# Substitutions in a minibinder against DNA-3-methyladenine glycosylase II

The target was DNA-3-methyladenine glycosylase II from Staphylococcus.

Target sequence: MTTSNMIELSHPCIKQLITQDAQLEKLIKHIGPITFPKRPSPLKSIIRSIIGQQITVKLAQTIFQRLTETVNDDWSIASLSKLSATKLQELGLSRAKTQCIIALLEHVQAGNIDFQKLPYLSNTAVTRNLTQVKGIGQWTAEIYLIFTLHRIDILPVKDVGLQRAAQWLYQPTNTTKAETLKQCNQRWTGCQTIGALYLWEAIRRGYLEYDHIDVL

Starting minibinder: GELTLDERVEAAIRSFRVYARDGKAKAFRPDLWMMTEEDPGLLERTAARLKADDPELYEIFKKRFLEV

A model of the two together, with the target as the first chain:
């Protein structure tokens, strides 16, 4: 169950970003307040991310629904630990994803991953903690940081959509779209996630179809 | 206000088009993902609109989003 919060124009990150970035200021003012989605419970969210790796959205939805029904939407360690590797594979999970989920549960049971403590750790510590599980990588950790923990200082610099949106917004002459987005990561320090949300919204609104922000 | 269903379908298509140009299997986006989680019919409606309007792009979409 995903919830959403609004980032209002009075938000401290909005004030900071507008001061530091004149082009982003134009985009923020054109879009206005923006939603910041928050994913459900930690274990449910990470397992959903594992399920979705390298398969279609439709197949991921199907497998996730089967697992949800199997555990009667009870995502506790107690409920999930009753599932055998055979049962997980019968739901449609690959052997690798099955092993990843079982390893995740073992780390949680052993106290190596403590979801109640993760909100109090740094981004680096959370990333290191989650990625100790084979099959959980940097992308999954970044999504968890952004959408489960609502960290406001994460910019997924390898996201192709964000790179294209940055290229559109800044119209660089001597930098690649990847380098342009990396420059935003530095410029937006402390508020990178909020900047990313606005770039994703520009894509959703079709703004990249226009020559530049000033013709909107 | 909240986006209408048609507006959300258009947003999904715009998002897919941006990601599909550079990528093969990496068209997944967090915001499109979250839309399909909260409105499970959005995926099928987006597919139908794209199939009607742009069959070549639909074939890429089908492979990345729909095939089981």
């Amino acid at each position: 169950m995903t919830t959403s919060n609004m980032i209002e124009l009075s938000h401290p990150c909005i004030k900071q970003l507008i001061t530091q970035d004149a082009q982003l200021e134009k985009l923020i003012k054109h879009i206005g307040p923006i939603t910041f989605p928050k994913r459900p419970s930690p274990l449910k969210s990470i397992i959903r991310s594992i399920i979705g790796q390298q398969i279609t959205v439709k197949l991921a939805q199907t497998i996730f629904q089967r697992l949800t029904e199997t555990v009667n939407d009870d995502w506790s360690i107690a409920s999930l630990s009753k599932l055998s590797a055979t049962k997980l594979q019968e739901l449609g999970l690959s052997r690798a994803k099955t092993q990843c989920i079982i390893a995740l549960l073992e780390h949680v049971q052993a106290g190596n991953i403590d979801f109640q403590k993760l909100p109090y750790l740094s981004n680096t510590a959370v990333t290191r903690n989650l990625t100790q599980v084979k099959g959980i990588g940097q992308w999954t950790a970044e999504i968890y940081l952004i959408f489960t923990l609502h960290r406001i200082d994460i910019l997924p610099v390898k996201d192709v959509g964000l790179q294209r949106a940055a290229q559109w917004l800044y119209q660089p002459t001597n930098t690649t779209k990847a380098e342009t987005l990396k420059q935003c990561n530095q410029r937006w320090t402390g508020c990178q996630t909020i900047g990313a949300l606005y770039l994703w919204e520009a894509i959703r609104r079709g703004y990249l179809e226009y020559d530049h922000i000033d013709v909107l | 206000g909240e986006l209408t269903l048609d507006e959300r379908v258009e947003a999904a298509i715009r998002s897919f088009r941006v990601y599909a140009r550079d990528g093969k299997a990496k068209a997944f986006r967090p915001d499109l993902w979250m839309m399909t989680e909260e409105d499970p019919g959005l995926l099928e409606r987006t597919a139908a609109r794209l199939k009607a309007d742009d069959p070549e792009l639909y074939e890429i979409f089908k492979k990345r989003f729909l095939e089981v």

Nothing here was measured: every structure and every effect on binding came from a computational prediction.

## R14E and F28Q

In the R14E/F28Q variant, the predicted bond with the target was far weaker than in the starting design, our reference (the best design at any given point). Binder R14 had hydrogen-bonded to the backbone of target R204 and rested against R205 and G206, while F28 only grazed target V57 and W139. The variant could not be placed reliably. A shorter, oppositely charged side chain may have failed to stand in for R14, but F28Q could also have contributed.

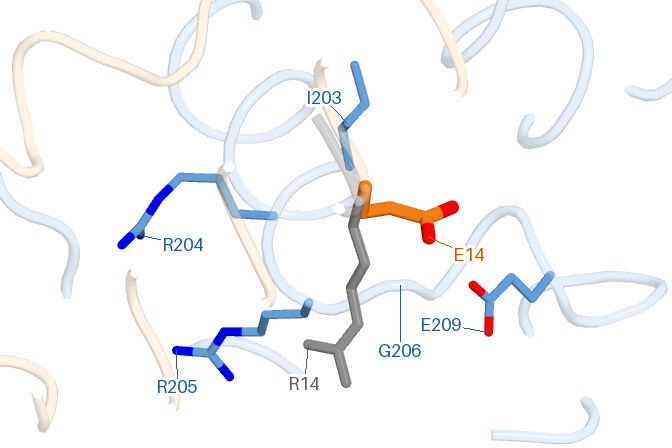
R14E laid onto the reference pose near target R204, R205 and E209, with the old side chain gray, the new one orange and target residues blue. Each close-up shows one of several predicted models, with close polar atoms joined by dashes; some don't hold up in repeat predictions, and the text doesn't count them.

## R17H, M34L, M35E and L66Y

Variant R17H/M34L/M35E/L66Y behaved, in the prediction, as a severely compromised binder. Of these binder residues, only M34 had made substantial contact, against target P37, R39 and F147. Branched leucine may fit there less well than flexible methionine, but with four substitutions and no dependable pose, the cause stayed open.

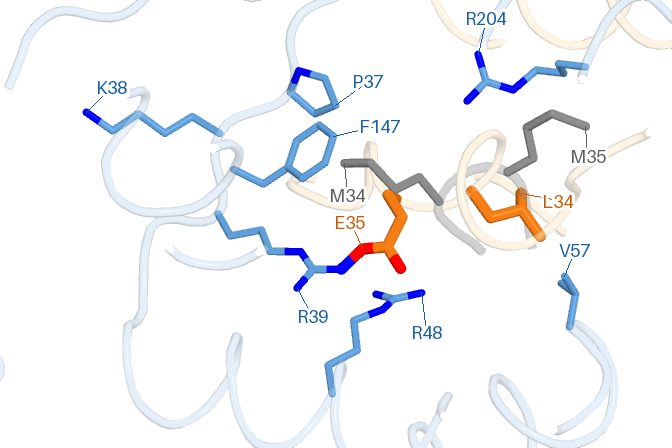
M34L and M35E, with target P37, R39, F147 and R204.

## E38M

So here's the deal with the E38M variant: it was predicted to bind about as well as the reference. Binder E38 had leaned on target T2, whereas methionine met P37 and R204 in a shifted pose. Binder G1 and L3 picked up target R205, but R14 lost its hydrogen bond to target R204. Gains and losses may have cancelled, and the reference stayed.

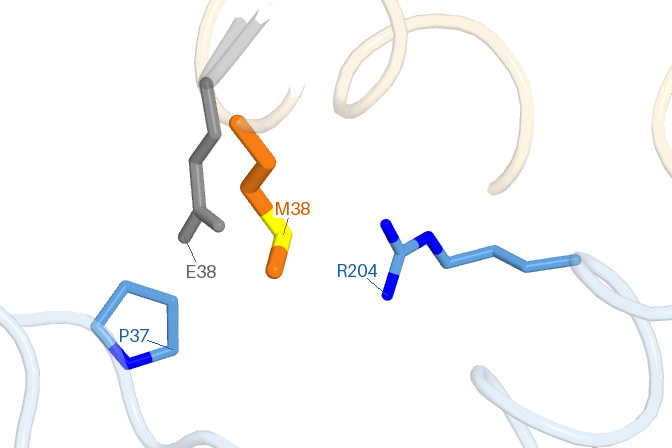
E38M near target P37 and R204, with the old binder laid onto the new pose.

## L66Q

In the L66Q variant, the modelled bond with the target was weaker than in the reference. Binder L66 had only brushed target T56 and K58, and glutamine still brushed T56, so the contacts explained little. Perhaps leucine helped hold the binder's fourth helix in position.

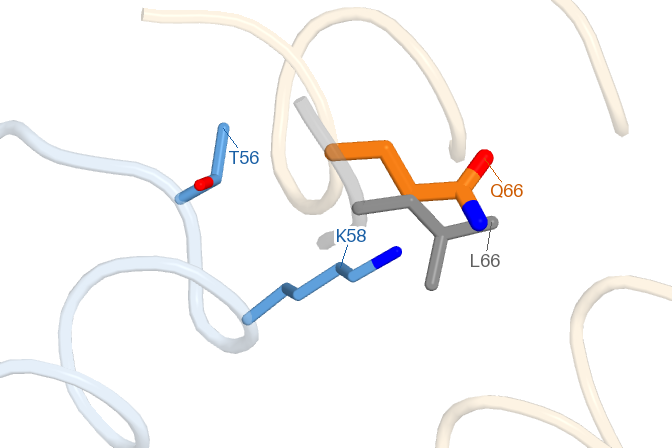
L66Q, with target T56 and K58.

## L3A, R14D, F65V and V68T

Variant L3A/R14D/F65V/V68T was computed to be a much poorer binder, and no trustworthy pose emerged. Binder L3 had hardly touched the target, but R14 had held the backbone of target R204, F65 had paired its backbone with target V57 and K58, and V68 had rested on target L59. Again an acid replaced R14, and again other substitutions could have shared the blame.

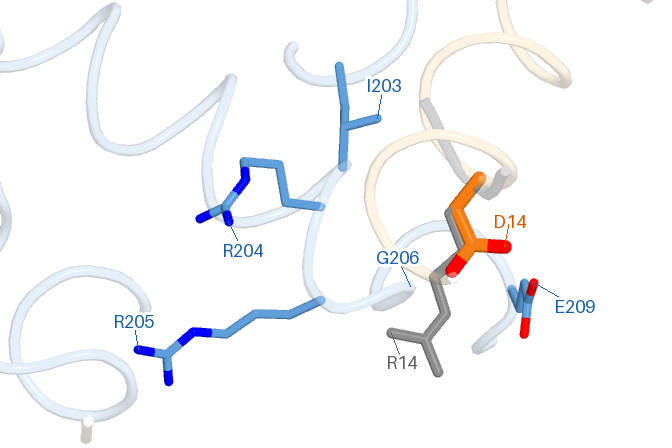
R14D laid onto the reference pose, with target R204, R205, G206 and E209.

## S15F and E37Y

The story with S15F/E37Y was that predicted binding stayed about the same, so neither substitution was kept. Phenylalanine at binder position 15 lay against target I203 and R204, which serine had scarcely reached. Tyrosine at 37 still touched target R48 but, being neutral, gave up the salt bridge. The pose shifted, and the new packing may simply have offset the losses.

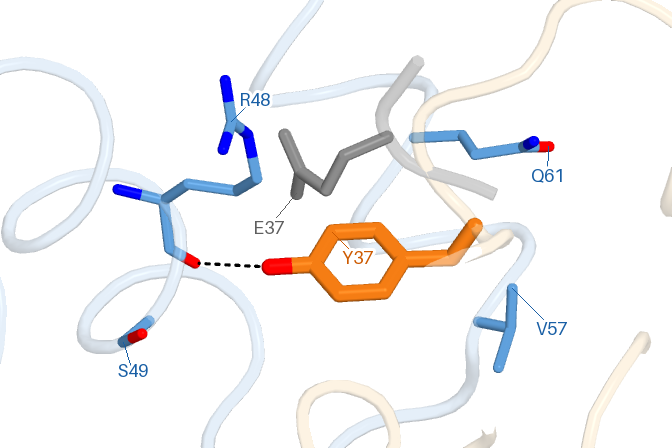
E37Y near target R48, S49 and Q61, with the old binder laid onto the new pose.

## E37K and R64Y

In the E37K/R64Y variant, the predicted bond was far weaker than in the reference, with no reliable placement on the target. Binder E37 had formed a salt bridge with target R48, while R64 only skimmed target T56 and V57. Neutral tyrosine had just been tolerated at 37, so repulsion between lysine and R48 seemed likelier than the lost bridge alone, although R64Y could not be excluded.

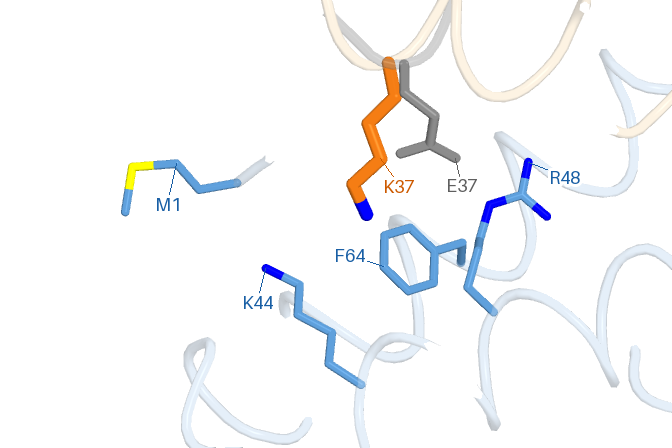
E37K laid onto the reference pose, with target K44, R48 and F64.

## M35Y

Variant M35Y behaved, as modelled, like the reference, which stayed in place. Tyrosine in the binder's second helix settled against target R204, where methionine had made only glancing contact. Meanwhile binder P30 left target F147 and binder W33 left target R39, possibly cancelling the benefit.

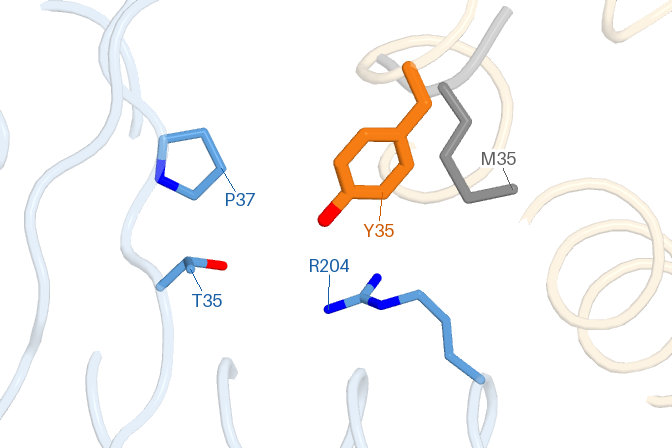
M35Y, with target T35, P37 and R204.

## S15E and R64W

Here's the deal with S15E/R64W: it was expected to bind about the same, and was not carried forward. Binder E15 gained packing on target I203 and R204 and a salt bridge to R204, while W64 remained as peripheral as the arginine. The pose shifted and the binder's second helix lost contacts, which may be why an attractive charge pair brought no net gain.

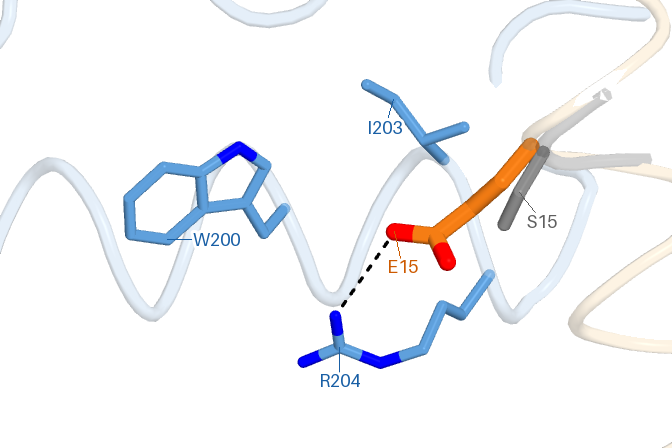
S15E, with target W200, I203 and R204.

## F65M

In the F65M variant, the predicted bond with the target was stronger, and this became the reference. Like phenylalanine, methionine in the binder's fourth helix lay against target V57 and made backbone hydrogen bonds with V57 and K58. Elsewhere, binder P30 lost touch with target F147. The contacts did not explain the gain, though a flexible side chain may have fitted more comfortably.

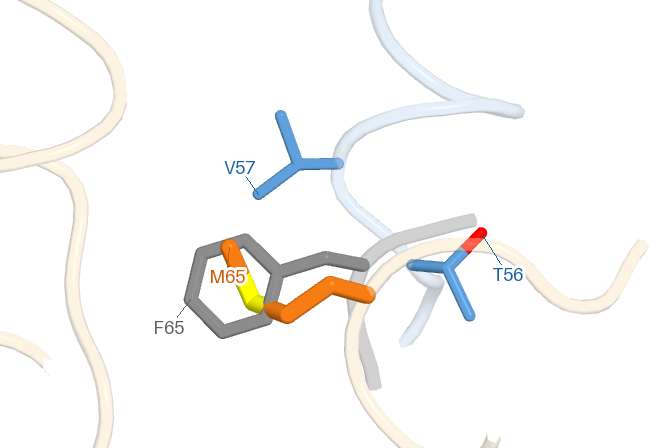
F65M, with target T56 and V57.

## P30F and D31V

Variant P30F/D31V behaved as an improved binder in the prediction, and both substitutions entered the reference. Binder P30 had touched target W139, and the larger phenylalanine reached I143 as well. Binder D31 had grazed target W200, while valine found no lasting partner. The pose moved, rearranging the contacts of binder Y19 and giving D22 a salt bridge to target K177. Better coverage of a hydrophobic patch was a plausible reason, but neither substitution was tested alone.

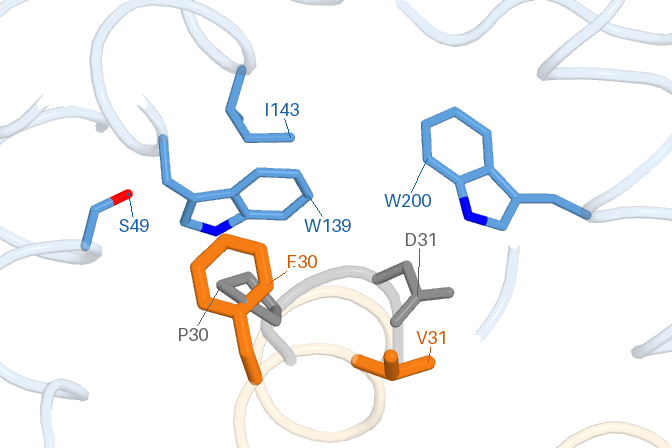
P30F and D31V, with target W139, I143 and W200.

## A11G, A27E, V31D and R64E

So here's the deal with A11G/A27E/V31D/R64E: it was predicted to bind better, and it became the reference. Binder A27 had scarcely reached target V160, whereas glutamate packed there and formed a salt bridge with R164. Binder G11 gave up alanine's packing on target R204, and E64 stayed marginal. The restored binder D31 rested on target I203, though close to the like charge of D159.

Elsewhere, binder G1 and L3 engaged target R205 while R14 lost its hydrogen bond to target R204. The new salt bridge was an appealing explanation, but the gain belonged to the four substitutions together.

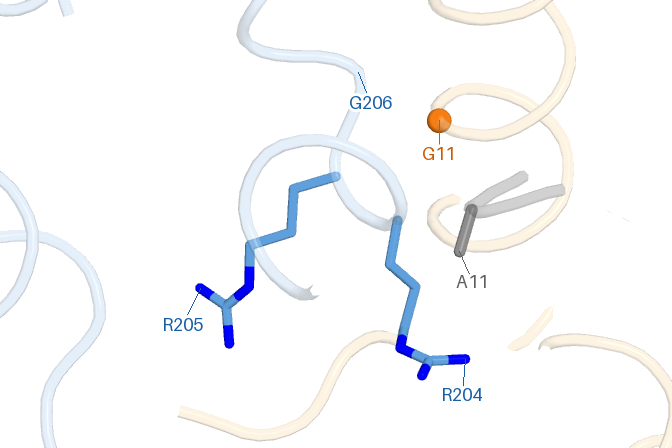
A11G, with target R204, R205 and G206.

## W33Y and M35W

In the W33Y/M35W variant, the computed bond was about as strong as in the reference, which was retained. Binder Y33 preserved tryptophan's hydrogen bonds to target R48 and its packing on R48, G52 and A60, exchanging Q61 and F64 for V57. Binder W35 covered target I203 and R204, as methionine had. Apparently these large side chains could do similar jobs.

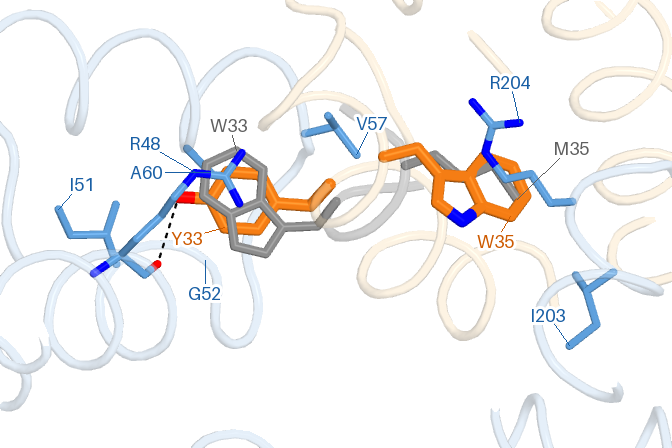
W33Y and M35W, with target R48, G52, A60, I203 and R204.

## R8L

Variant R8L was modelled as a binder equivalent to the reference and was not kept. In the binder's first helix, arginine and leucine alike only skimmed target R204, which probably explained why removing the charge mattered so little.

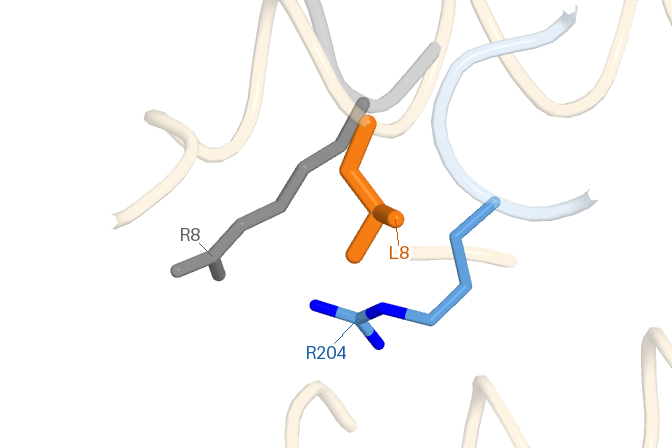
R8L, with target R204.

## S15A

As for S15A, it was predicted to bind about the same, and serine stayed. Binder S15 had hydrogen-bonded to the backbone of target I203, whereas alanine, lacking the hydroxyl, simply sat against that residue. The hydrogen bond seemed dispensable, or was offset by gains such as a salt bridge from binder R8 to target E201.

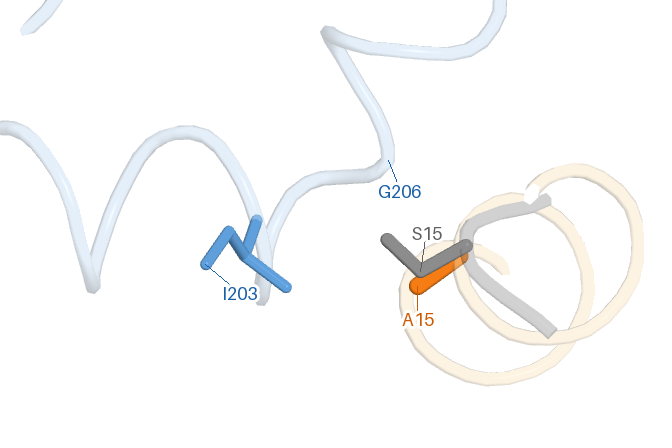
S15A, with target I203 and G206.

## M65L

In the M65L variant, the expected bond was about as strong as in the reference, which kept methionine. Leucine preserved the backbone hydrogen bonds to target V57 and K58 and added packing on V57. Together with F65M, this suggested that the position preferred a medium-sized, nonaromatic hydrophobic side chain to a phenyl ring.

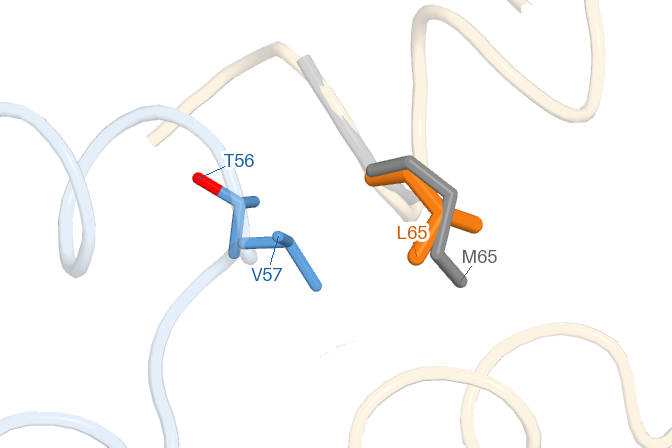
M65L, with target T56 and V57.

## Y19F

Variant Y19F behaved as the reference's equal in the prediction and did not replace it. Either ring lay against target R164. Binder Y19 had hydrogen-bonded to target D159 and W200 in the starting design, but those bonds were already gone, so its hydroxyl probably had little left to contribute.

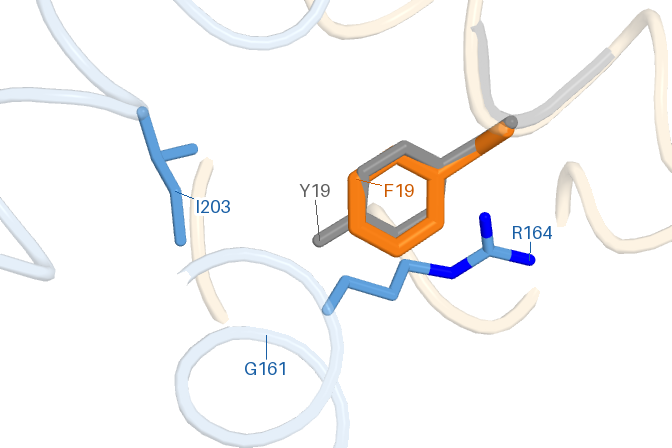
Y19F, with target G161, R164 and I203.

## R14H and F30V

So here's the deal with R14H/F30V: it was predicted to bind far worse than the reference. Binder R14 had formed a salt bridge with target E209, and F30 had rested on target W139. The variant adopted a different pose, with H14 by target G92, L93 and S94, and V30 on target T56. Losing both the charge and the large ring may have unseated the binder, though their effects could not be separated.

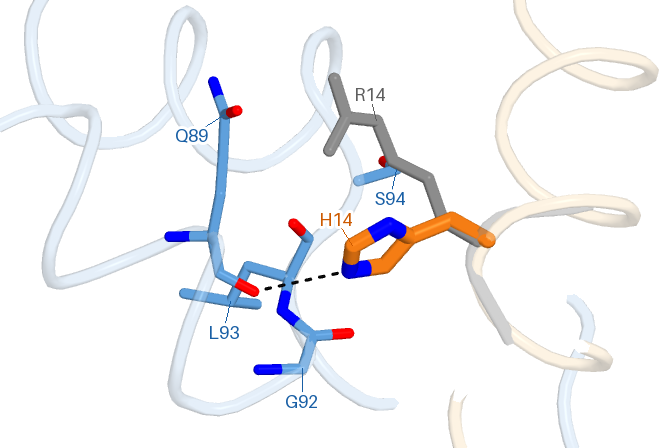
R14H near target G92, L93 and S94, with the old binder laid onto the new pose.

## What the predictions favored

The best design came from the A11G/A27E/V31D/R64E variant. It differed from the start by A11G, A27E, P30F, R64E and F65M, and its predicted binding was far better, with a confidently modelled interface.

Final minibinder: GELTLDERVEGAIRSFRVYARDGKAKEFRFDLWMMTEEDPGLLERTAARLKADDPELYEIFKKEMLEV

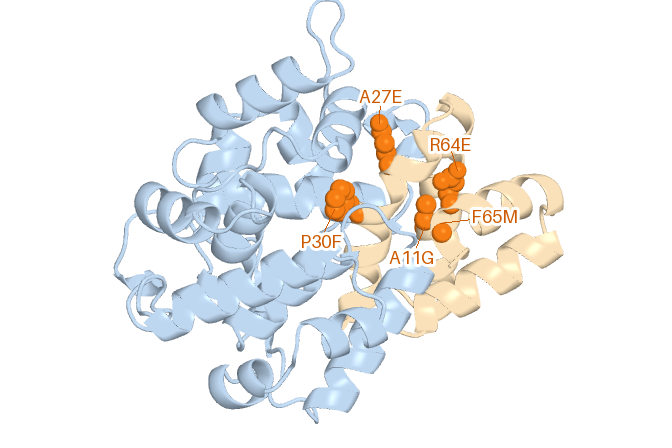
The whole final complex, with the target pale blue, the binder pale orange and side chains that differ from the start as orange spheres.

So what did this target want? First, the predictions favored locally matched charges. Binder R14, R17 and R21 met target E209, binder D22 and E27 met target R164, binder E37 met target R39 and R48, and binder E44 met target K58.

Second, they favored large hydrophobic side chains along the binder's second helix: F30 on target W139, an aromatic at 33 that could hydrogen-bond to target R48, M34 on target F147 and W200, and methionine or an aromatic at 35 by target R204. In the fourth helix, they favored methionine or leucine at 65, with its backbone paired to target V57 and K58.

They disfavored glutamine at binder position 66. Replacing R14, putting lysine at 37, and making M34L or F30V also looked risky, although each was seen only alongside other substitutions. Adding bulk at 15 or 35 brought no clear predicted benefit, a reminder to judge each new contact together with what the rest of the interface gives up.